Reading an interface one replacement at a time: a helical minibinder against a Pseudomonas transcriptional regulator

The target is a transcriptional regulator from Pseudomonas, and the sequence used here may be only one domain of it: MQTTLKSAAELGELIRRARKAQNIRQDDAAGSIGVSENFLGKVERGSESVQWGKLFQVLDGLGLRLIVDLPDEVEKLPGEPEA
The binder is a 94-residue minibinder, and this is the design everything starts from: MSLLEILKKKVEKMIKSESEKDARHALTLLKLKLRRIAREYKNGEITDEEFEEFIAYIKEILKKFEKDKKLSKVLKRFKKSLKKLIKKAEKELQ

The two are predicted to dock like this:
Amino acid sequence: MQTTLKSAAELGELIRRARKAQNIRQDDAAGSIGVSENFLGKVERGSESVQWGKLFQVLDGLGLRLIVDLPDEVEKLPGEPEA
Amino acid sequence: MSLLEILKKKVEKMIKSESEKDARHALTLLKLKLRRIAREYKNGEITDEEFEEFIAYIKEILKKFEKDKKLSKVLKRFKKSLKKLIKKAEKELQ
Repeated sequence: MQTTLKSAAELGELIRRARKAQNIRQDDAAGSIGVSENFLGKVERGSESVQWGKLFQVLDGLGLRLIVDLPDEVEKLPGEPEA
Repeated sequence: MSLLEILKKKVEKMIKSESEKDARHALTLLKLKLRRIAREYKNGEITDEEFEEFIAYIKEILKKFEKDKKLSKVLKRFKKSLKKLIKKAEKELQ
């Protein structure tokens, strides 16, 4: 299922729902992902001031995929290397 | 290193201390990885053999937790959900 995100608050709520739907405590999720419980709490509450590297660890650990819908100009990315 | 080998290393490190907290983290990691690998299998991103190996490993770890007095107590909260996920994953292979 995909949804459009407009804010950190919407992403944080989806992260919280993804964790709760799996019946996982916040502390256990944080520990399994390798971030602090305080950090995961900030993410779930929609804090706009979080470290991106750790945010992506949370997303990956909970199985959430971010998909970027590119404008037409960007979809024609030149110079992709061929091996 | 394969995804399974990475998972095995993480789980082994987590359960080495025999702490209740680390055991909970290991079971949580297994639950999350099973959901992820089941999705990847459904999408054709991994083979039948790779998926079977993940399931077998998770079942092996559950047996280890069931036989250990400390770990079996930790497993109580996770057992129902993990067994449900394993059963669902095995149906995907049929």

The site on the target is a patch of helix and loop. Helices supply Q22, D27, D28, A29, G31, S32, I33, D60, G61 and L62, while loops supply N23, I24, R25, G63 and R65. It is a mixed surface: acidic at D27, D28 and D60, basic at R25 and R65, and greasy at I24 and L62, with small or polar residues between.

The binder meets this patch mostly with its second helix. There, L32 packs against target I24 and L62, and T28 packs against I24, D28 and S32. R24 pairs with the acids D27 and D28, R36 forms a salt bridge with D60, and R35 and K31 hydrogen-bond at Q22. Binder H25 rests on D28 and G31, and R39 reaches the backbone of G63. Outside that helix, E45 in a loop pairs with target R65, and R77 in the fourth helix pairs with D28 while sitting close to the like-charged R25.

All the structures here, and every effect on binding, come from a prediction model; none has been measured in a laboratory. Each variant below is compared with the current lead, the best design so far, which at first is the starting design.

What happens if three helix 2 residues change together, as L32Q/R36Y/R39L? Predicted binding is far weaker, and the starting design remains the current lead. The old residues held target I24 and L62 (L32), D60 (R36) and the backbone of G63 (R39). With the replacements, the model no longer settles on a trustworthy placement, so no new contacts can be read. Losing the positive charge opposite D60 may matter, but three edits made together cannot be told apart.

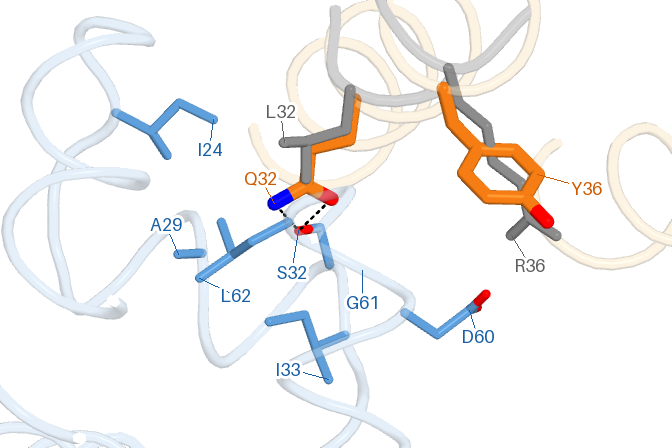
Close-up of L32Q and R36Y, with old side chains in gray, new ones in orange and the target's residues in blue, including I24, D60 and L62. Dashes in these pictures mark polar contacts in a single prediction; only those that persist from model to model count as bonds in the text.

What does L32Q do alone? This single replacement is computed to be highly unfavorable, and the lead does not change. Leucine 32 packs on target I24 and L62, both greasy. Once again the model finds no dependable placement for the variant. A likely reason is polarity: glutamine puts an amide where the target offers hydrocarbon.

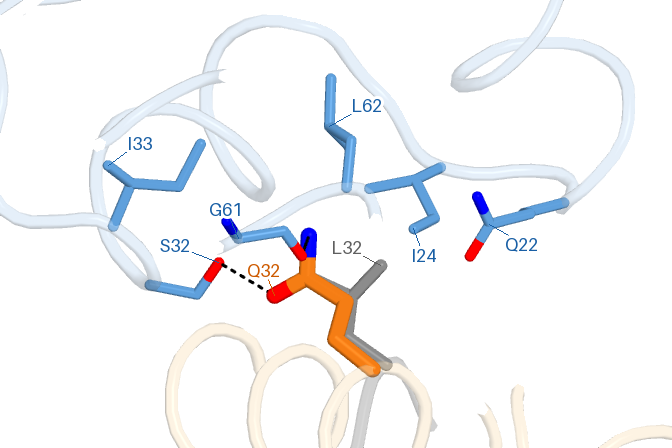
Close-up of L32Q, with target residues including I24 and L62.

Next, R35N: how does a shorter, uncharged side chain fare beside target Q22? It is predicted to boost binding, and the R35N variant becomes the current lead. Both residues hydrogen-bond to Q22 and pack on it, so the direct contact looks much the same. Around it, K31 gains a hydrogen bond to the backbone of N23 and R36 gains one to the backbone of D60, while R24 loses its salt bridge with D27, and both R24 and H25 lose packing on D28. Perhaps a small neutral side chain is simply a better match for neutral Q22 than a long charged one.

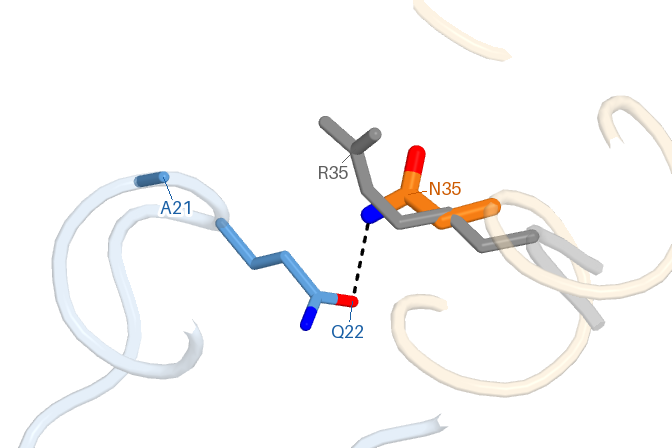
Close-up of R35N, with target residues A21 and Q22.

Can two spots on different helices be changed at once, as H25Y/S81D? The pair is expected to help, and it is carried forward as the new lead. In helix 2, H25 had packed only on target G31; Y25 packs on D28, G31 and S32. In helix 4, S81 had no steady contact, whereas D81 hydrogen-bonds to N23. Tyrosine's larger aromatic ring plausibly accounts for the wider packing, though the pair does not show which replacement matters more.

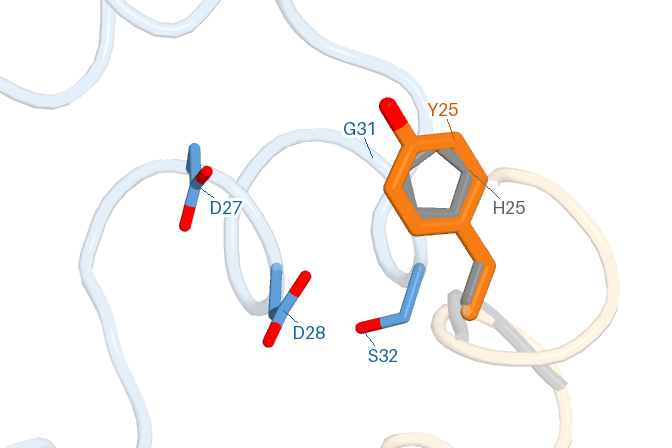
Close-up of H25Y, with target residues D27, D28, G31 and S32.

What if position 25 becomes charged while two acidic binder residues are also replaced, as Y25R/E45R/D81N? Predicted binding is weaker, so the lead stays put. R25 on the binder keeps only G31 as a packing partner, though its backbone now hydrogen-bonds to S32. E45's salt bridge with target R65 gives way to two like charges close together, and N81 loses the bond to N23. R77 also lets go of D28 and R25, while R24 regains packing on D28. Arginine lacks tyrosine's aromatic face, which may be part of the cost, but the blame is shared among three edits.

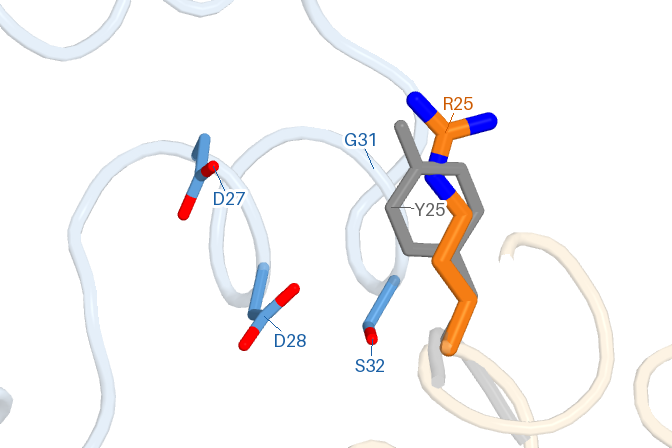
Close-up of Y25R, with target residues D27, D28, G31 and S32.

How does the lead take two new positive charges, as M14K/N35R? The combination is predicted to be damaging and is not kept. In helix 1, M14 had only grazed target S32, and K14 packs on it more firmly. In helix 2, R35 still packs on Q22 but no longer hydrogen-bonds to it. Y25 loses its packing on S32, and R24 gains packing on D28. The result agrees with the earlier gain from R35N, since a long charged residue is back beside neutral Q22, but K14 could also contribute.

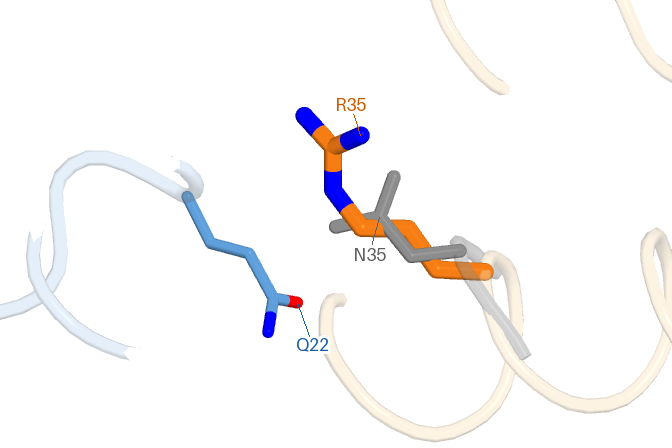
Close-up of N35R, with target residue Q22.

What about M14F/L32M/R77D, which touches three helices? It is computed to be favorable, and this variant takes over as the current lead. F14 now packs on target S32. M32 keeps I24 but not L62. D77 makes no steady contact, so the binder gives up R77's salt bridge with D28 along with its uneasy closeness to R25. Elsewhere R24 packs on D28, and the backbones of Y25 and L29 each hydrogen-bond to S32. Phenylalanine's bulk may help fill the space by S32, although the gain belongs to the trio as a whole.

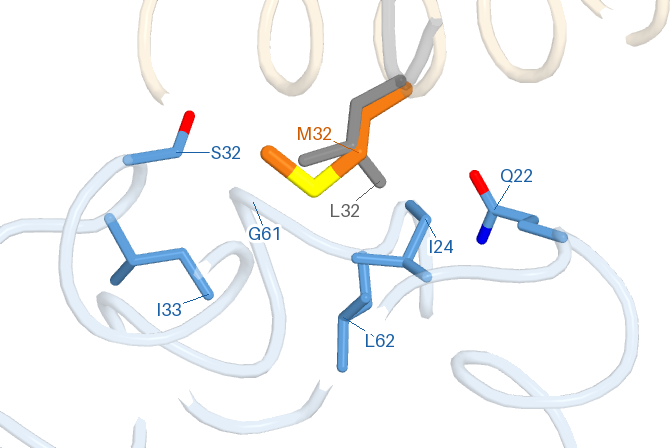
Close-up of L32M, with target residues including I24, S32 and L62.

Does the contact to the target's G63 matter? L4F/R39Q tests it, alongside a change in helix 1. The pair is predicted to be tolerated, with binding about level, and the lead is unchanged. Position 4 touches nothing on the target before or after. R39's side chain had bonded to the backbone of G63, and Q39 makes no steady contact. The backbone bonds from Y25 and L29 to S32 also disappear, L29 packs on S32 instead, and R36 shifts from the backbone of D60 to that of G61. The shorter glutamine may not reach G63, and the prediction seems not to mind.

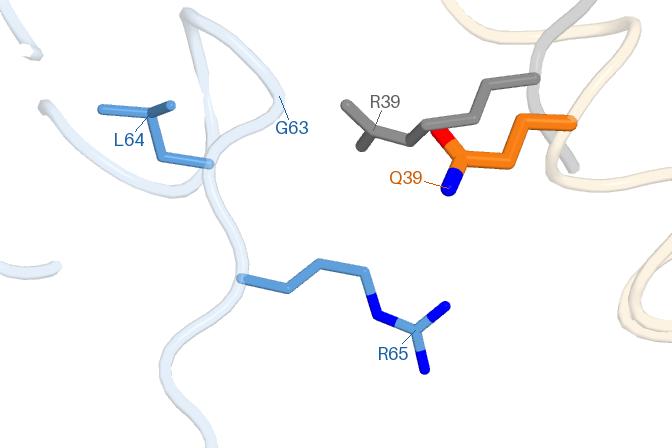
Close-up of R39Q, with target residues G63, L64 and R65.

Is lysine as good as arginine opposite D60? L34A/R36K/F78Y puts that question together with two others. The set is expected to hurt, and it is dropped. K36 keeps the salt bridge with target D60 but loses the hydrogen bond to that residue's backbone. Y78 gains a hydrogen bond to D28, which F78 had only grazed, and L34 touches nothing on the target either way. L29's backbone bond to S32 is lost. Lysine has the right charge but fewer hydrogen-bonding groups than arginine, one possible reason among three edits.

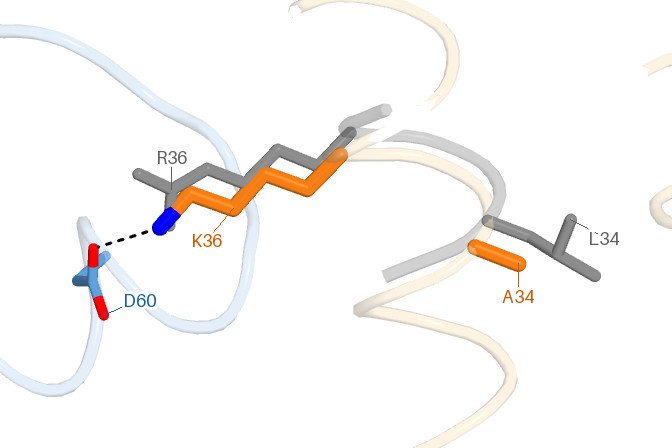
Close-up of R36K and L34A, with target residue D60.

What if the edge near G63 and R65 loses its charged residues, as R39A/N43L/E45Y? Predicted binding hardly moves, and the lead stands. A39 gives up the bond to the backbone of G63, Y45 trades a salt bridge with target R65 for a glancing touch, and L43 grazes R65 just as N43 did. The contacts lost here seem to carry little weight in the prediction.

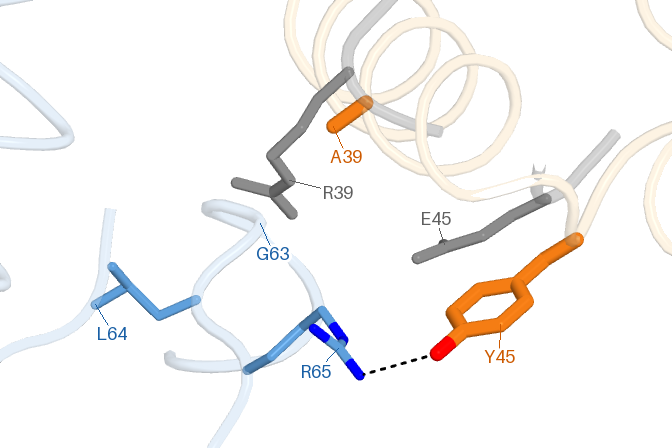
Close-up of E45Y and R39A, with target residues G63, L64 and R65.

And E45T, with nothing else altered? It is computed to be neither favorable nor unfavorable, and the lead is kept. The salt bridge between E45 and target R65 vanishes, and T45 has no steady contact in its place. As a single replacement, this suggests more directly that the charge pair adds little.

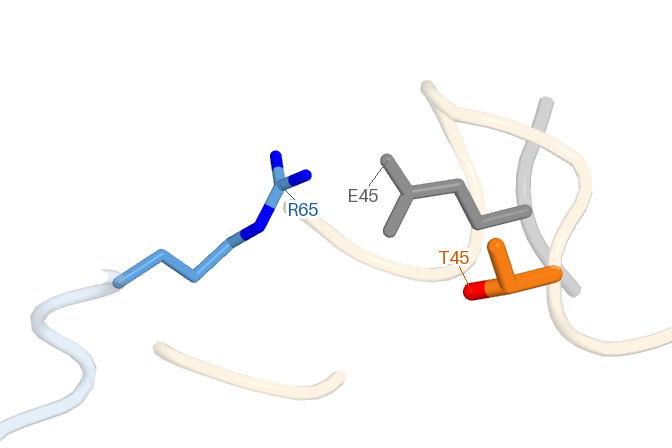
Close-up of E45T, with target residue R65.

How much do the two aromatic residues near S32 matter? F14V/Y25F trims both. It is predicted to diminish binding severely, and the lead survives. V14 loses its packing on target S32. F25 still packs on D28, G31 and S32, but its backbone bond to S32 is gone. Valine is smaller than phenylalanine, which may explain the contact lost at 14; the contacts do not fully explain so large a drop.

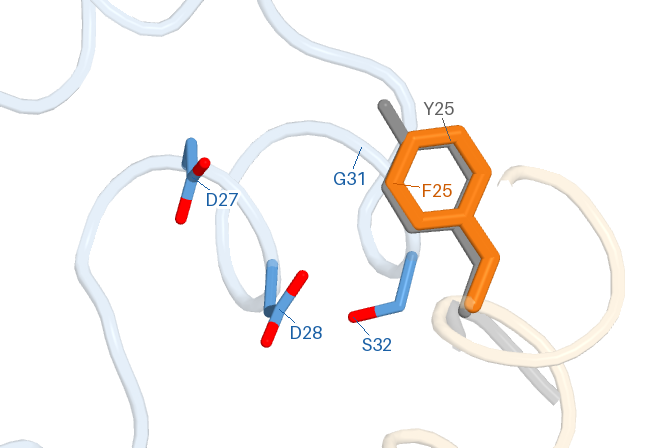
Close-up of Y25F, with target residues D27, D28, G31 and S32.

Would leucine do just as well as methionine at 32? E18G/M32L returns it, with a loop change alongside. Predicted binding stays about the same, and the lead does not change. L32 packs on target I24 and L62, where M32 packs on I24 alone, while position 18 touches nothing. The backbone bonds from Y25 and L29 to S32 are lost. Both side chains at 32 are greasy and similar in size, which may be why they look interchangeable.

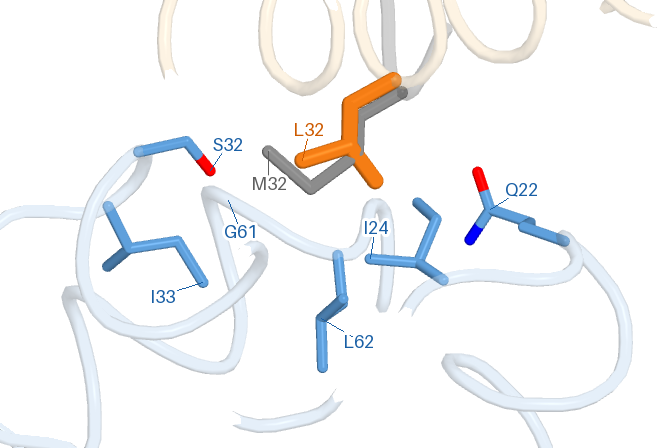
Close-up of M32L, with target residues including I24 and L62.

K31R swaps one positive charge for another. Does it matter? Predicted binding is weaker, and K31 stays in the lead. Oddly, the listed contacts are identical: each side chain hydrogen-bonds to the backbone of target Q22 and N23 and packs on I24. Nothing in those contacts explains the loss.

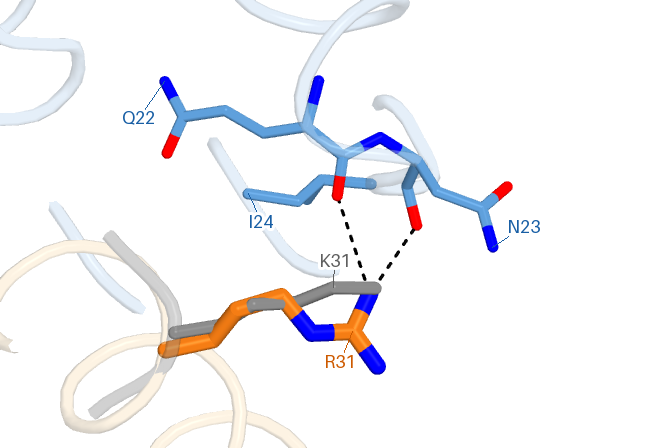
Close-up of K31R, with target residues Q22, N23 and I24.

What do changes away from the interface do, as in K9M/S17A/K91R? They are predicted to be tolerated, with no real shift, and the lead remains. None of the three positions, two in helix 1 and one in helix 4, has a steady target contact before or after, which fits the flat result.

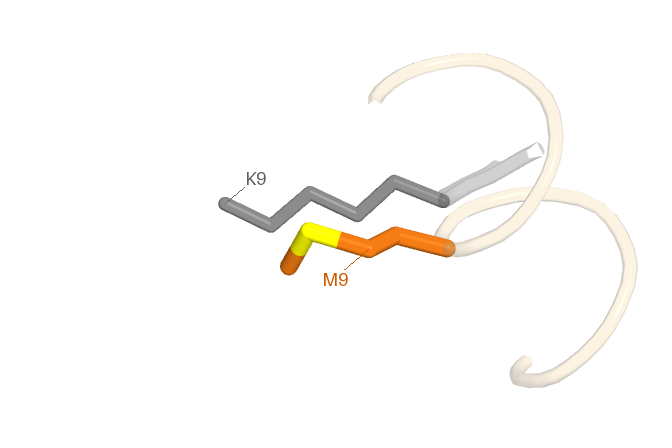
Close-up of K9M, where no target residue is close enough to be drawn.

Can position 45 go as far as the opposite charge, E45R? This too leaves predicted binding about where it was, and the lead holds. R45 sits near target R65, like charge beside like charge, in place of the salt bridge. Some repulsion would be expected, yet none shows in the outcome. It also hints that E45R was not the main trouble when it appeared with Y25R and D81N.

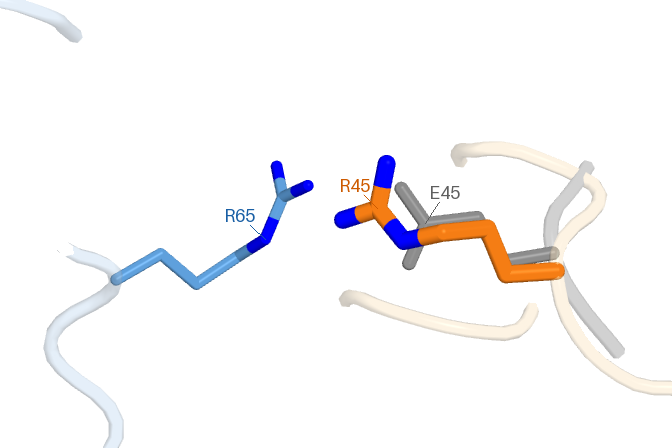
Close-up of E45R, with target residue R65.

How does N35H compare with asparagine beside Q22? The two come out about even, so N35 is retained. H35 still packs on target Q22 but loses the hydrogen bond. That bond, then, may not be what sets asparagine apart from arginine; having no long charged chain remains a plausible reason.

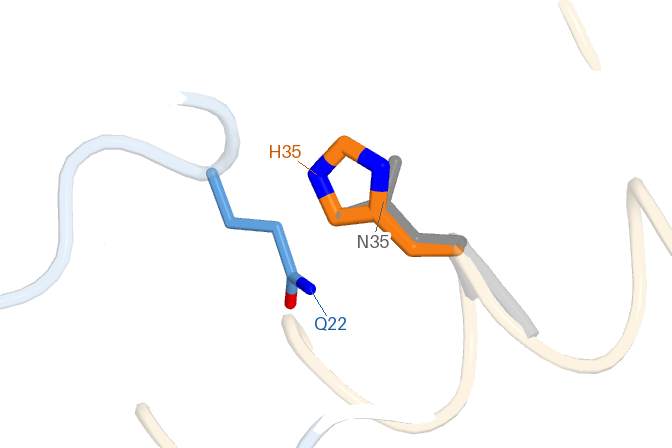
Close-up of N35H, with target residue Q22.

What if F14V comes with a helix 4 change, as F14V/F78M? The pair is expected to hurt, and the lead stays. V14 again loses target S32, while M78 grazes D28 much as F78 did. Backbone bonds are lost too, from L29 to S32, along with R36's side-chain bond to the backbone of D60. Valine's smaller size is again a fair suspect. The drop is milder than with F14V/Y25F, a hint that Y25F carries a cost of its own.

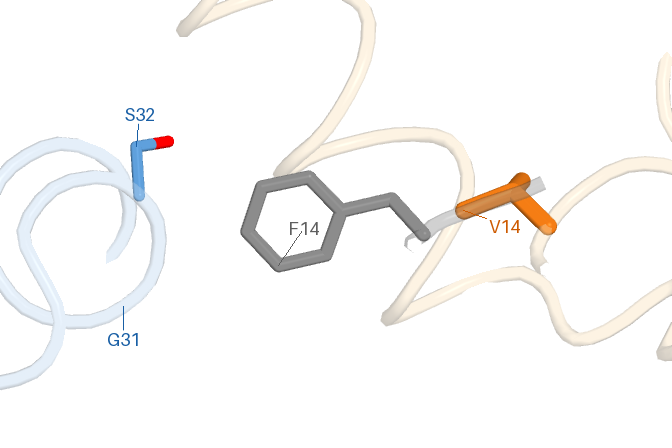
Close-up of F14V, with target residues G31 and S32.

Finally, F14L/L29Q: can leucine replace the ring at 14 while glutamine enters at 29? Predicted binding is far weaker, and the lead is not displaced. F14 had packed on target S32, and L29 had bonded to S32 through its backbone. The model gives no reliable placement for the variant, so the new contacts stay unknown. Polar glutamine in place of greasy leucine may be disruptive, but the two edits are not separated.

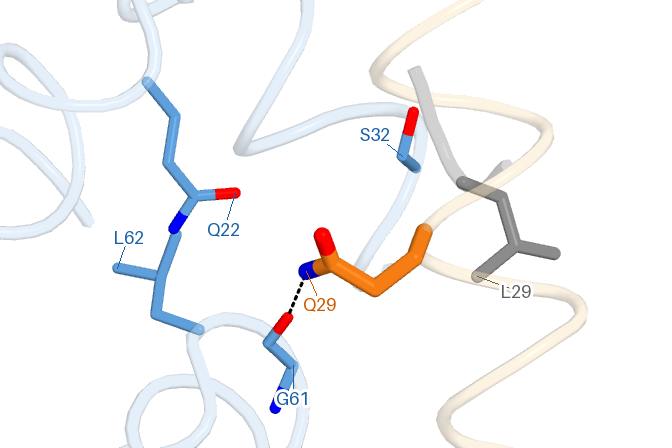
Close-up of L29Q, with target residues Q22, S32, G61 and L62.

The best design overall is therefore the lead set by M14F/L32M/R77D, built on R35N and H25Y/S81D. Its binding is predicted to be far stronger than that of the starting design, and the model is confident of its interface: MSLLEILKKKVEKFIKSESEKDARYALTLLKMKLNRIAREYKNGEITDEEFEEFIAYIKEILKKFEKDKKLSKVLKDFKKDLKKLIKKAEKELQ

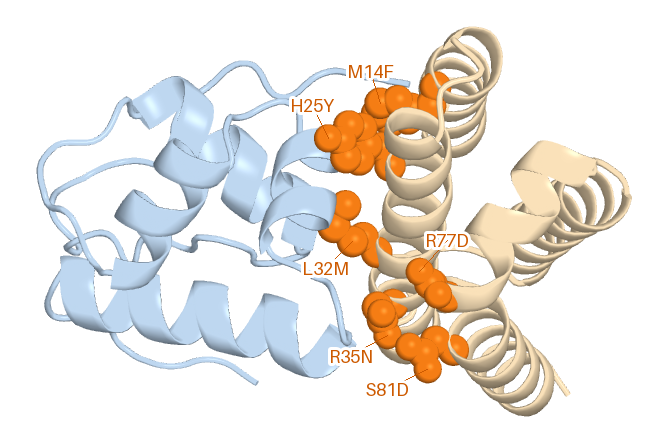
The whole final complex, with the target in pale blue, the binder in pale orange, and side chains that differ from the start as orange spheres.

What does this target want from a binder? The predictions favor a second helix that carries most of the interface. Position 32 needs a greasy side chain against I24: leucine and methionine both serve, and glutamine alone is ruinous. Position 35, beside Q22, favors a modest, uncharged residue such as asparagine or histidine over arginine. Position 31 favors lysine over arginine, for reasons the contacts do not show.

Other preferences are less certain, because the edits came together. Near D28, G31 and S32, tyrosine at 25 looks best, and phenylalanine at 14 seems to suit S32 better than smaller or charged residues. Arginine at 36 is a sensible partner for D60, and leucine at 29 is best left alone. Aspartates at 77 and 81 arrived in favorable combinations, without proof that either is needed.

Positions 39 and 45 look forgiving, even where a hydrogen bond or salt bridge is lost, so they are poor places to seek large gains. Above all, avoid putting a polar side chain against I24 or a long charged one beside Q22, and do not judge a replacement by its count of contacts alone.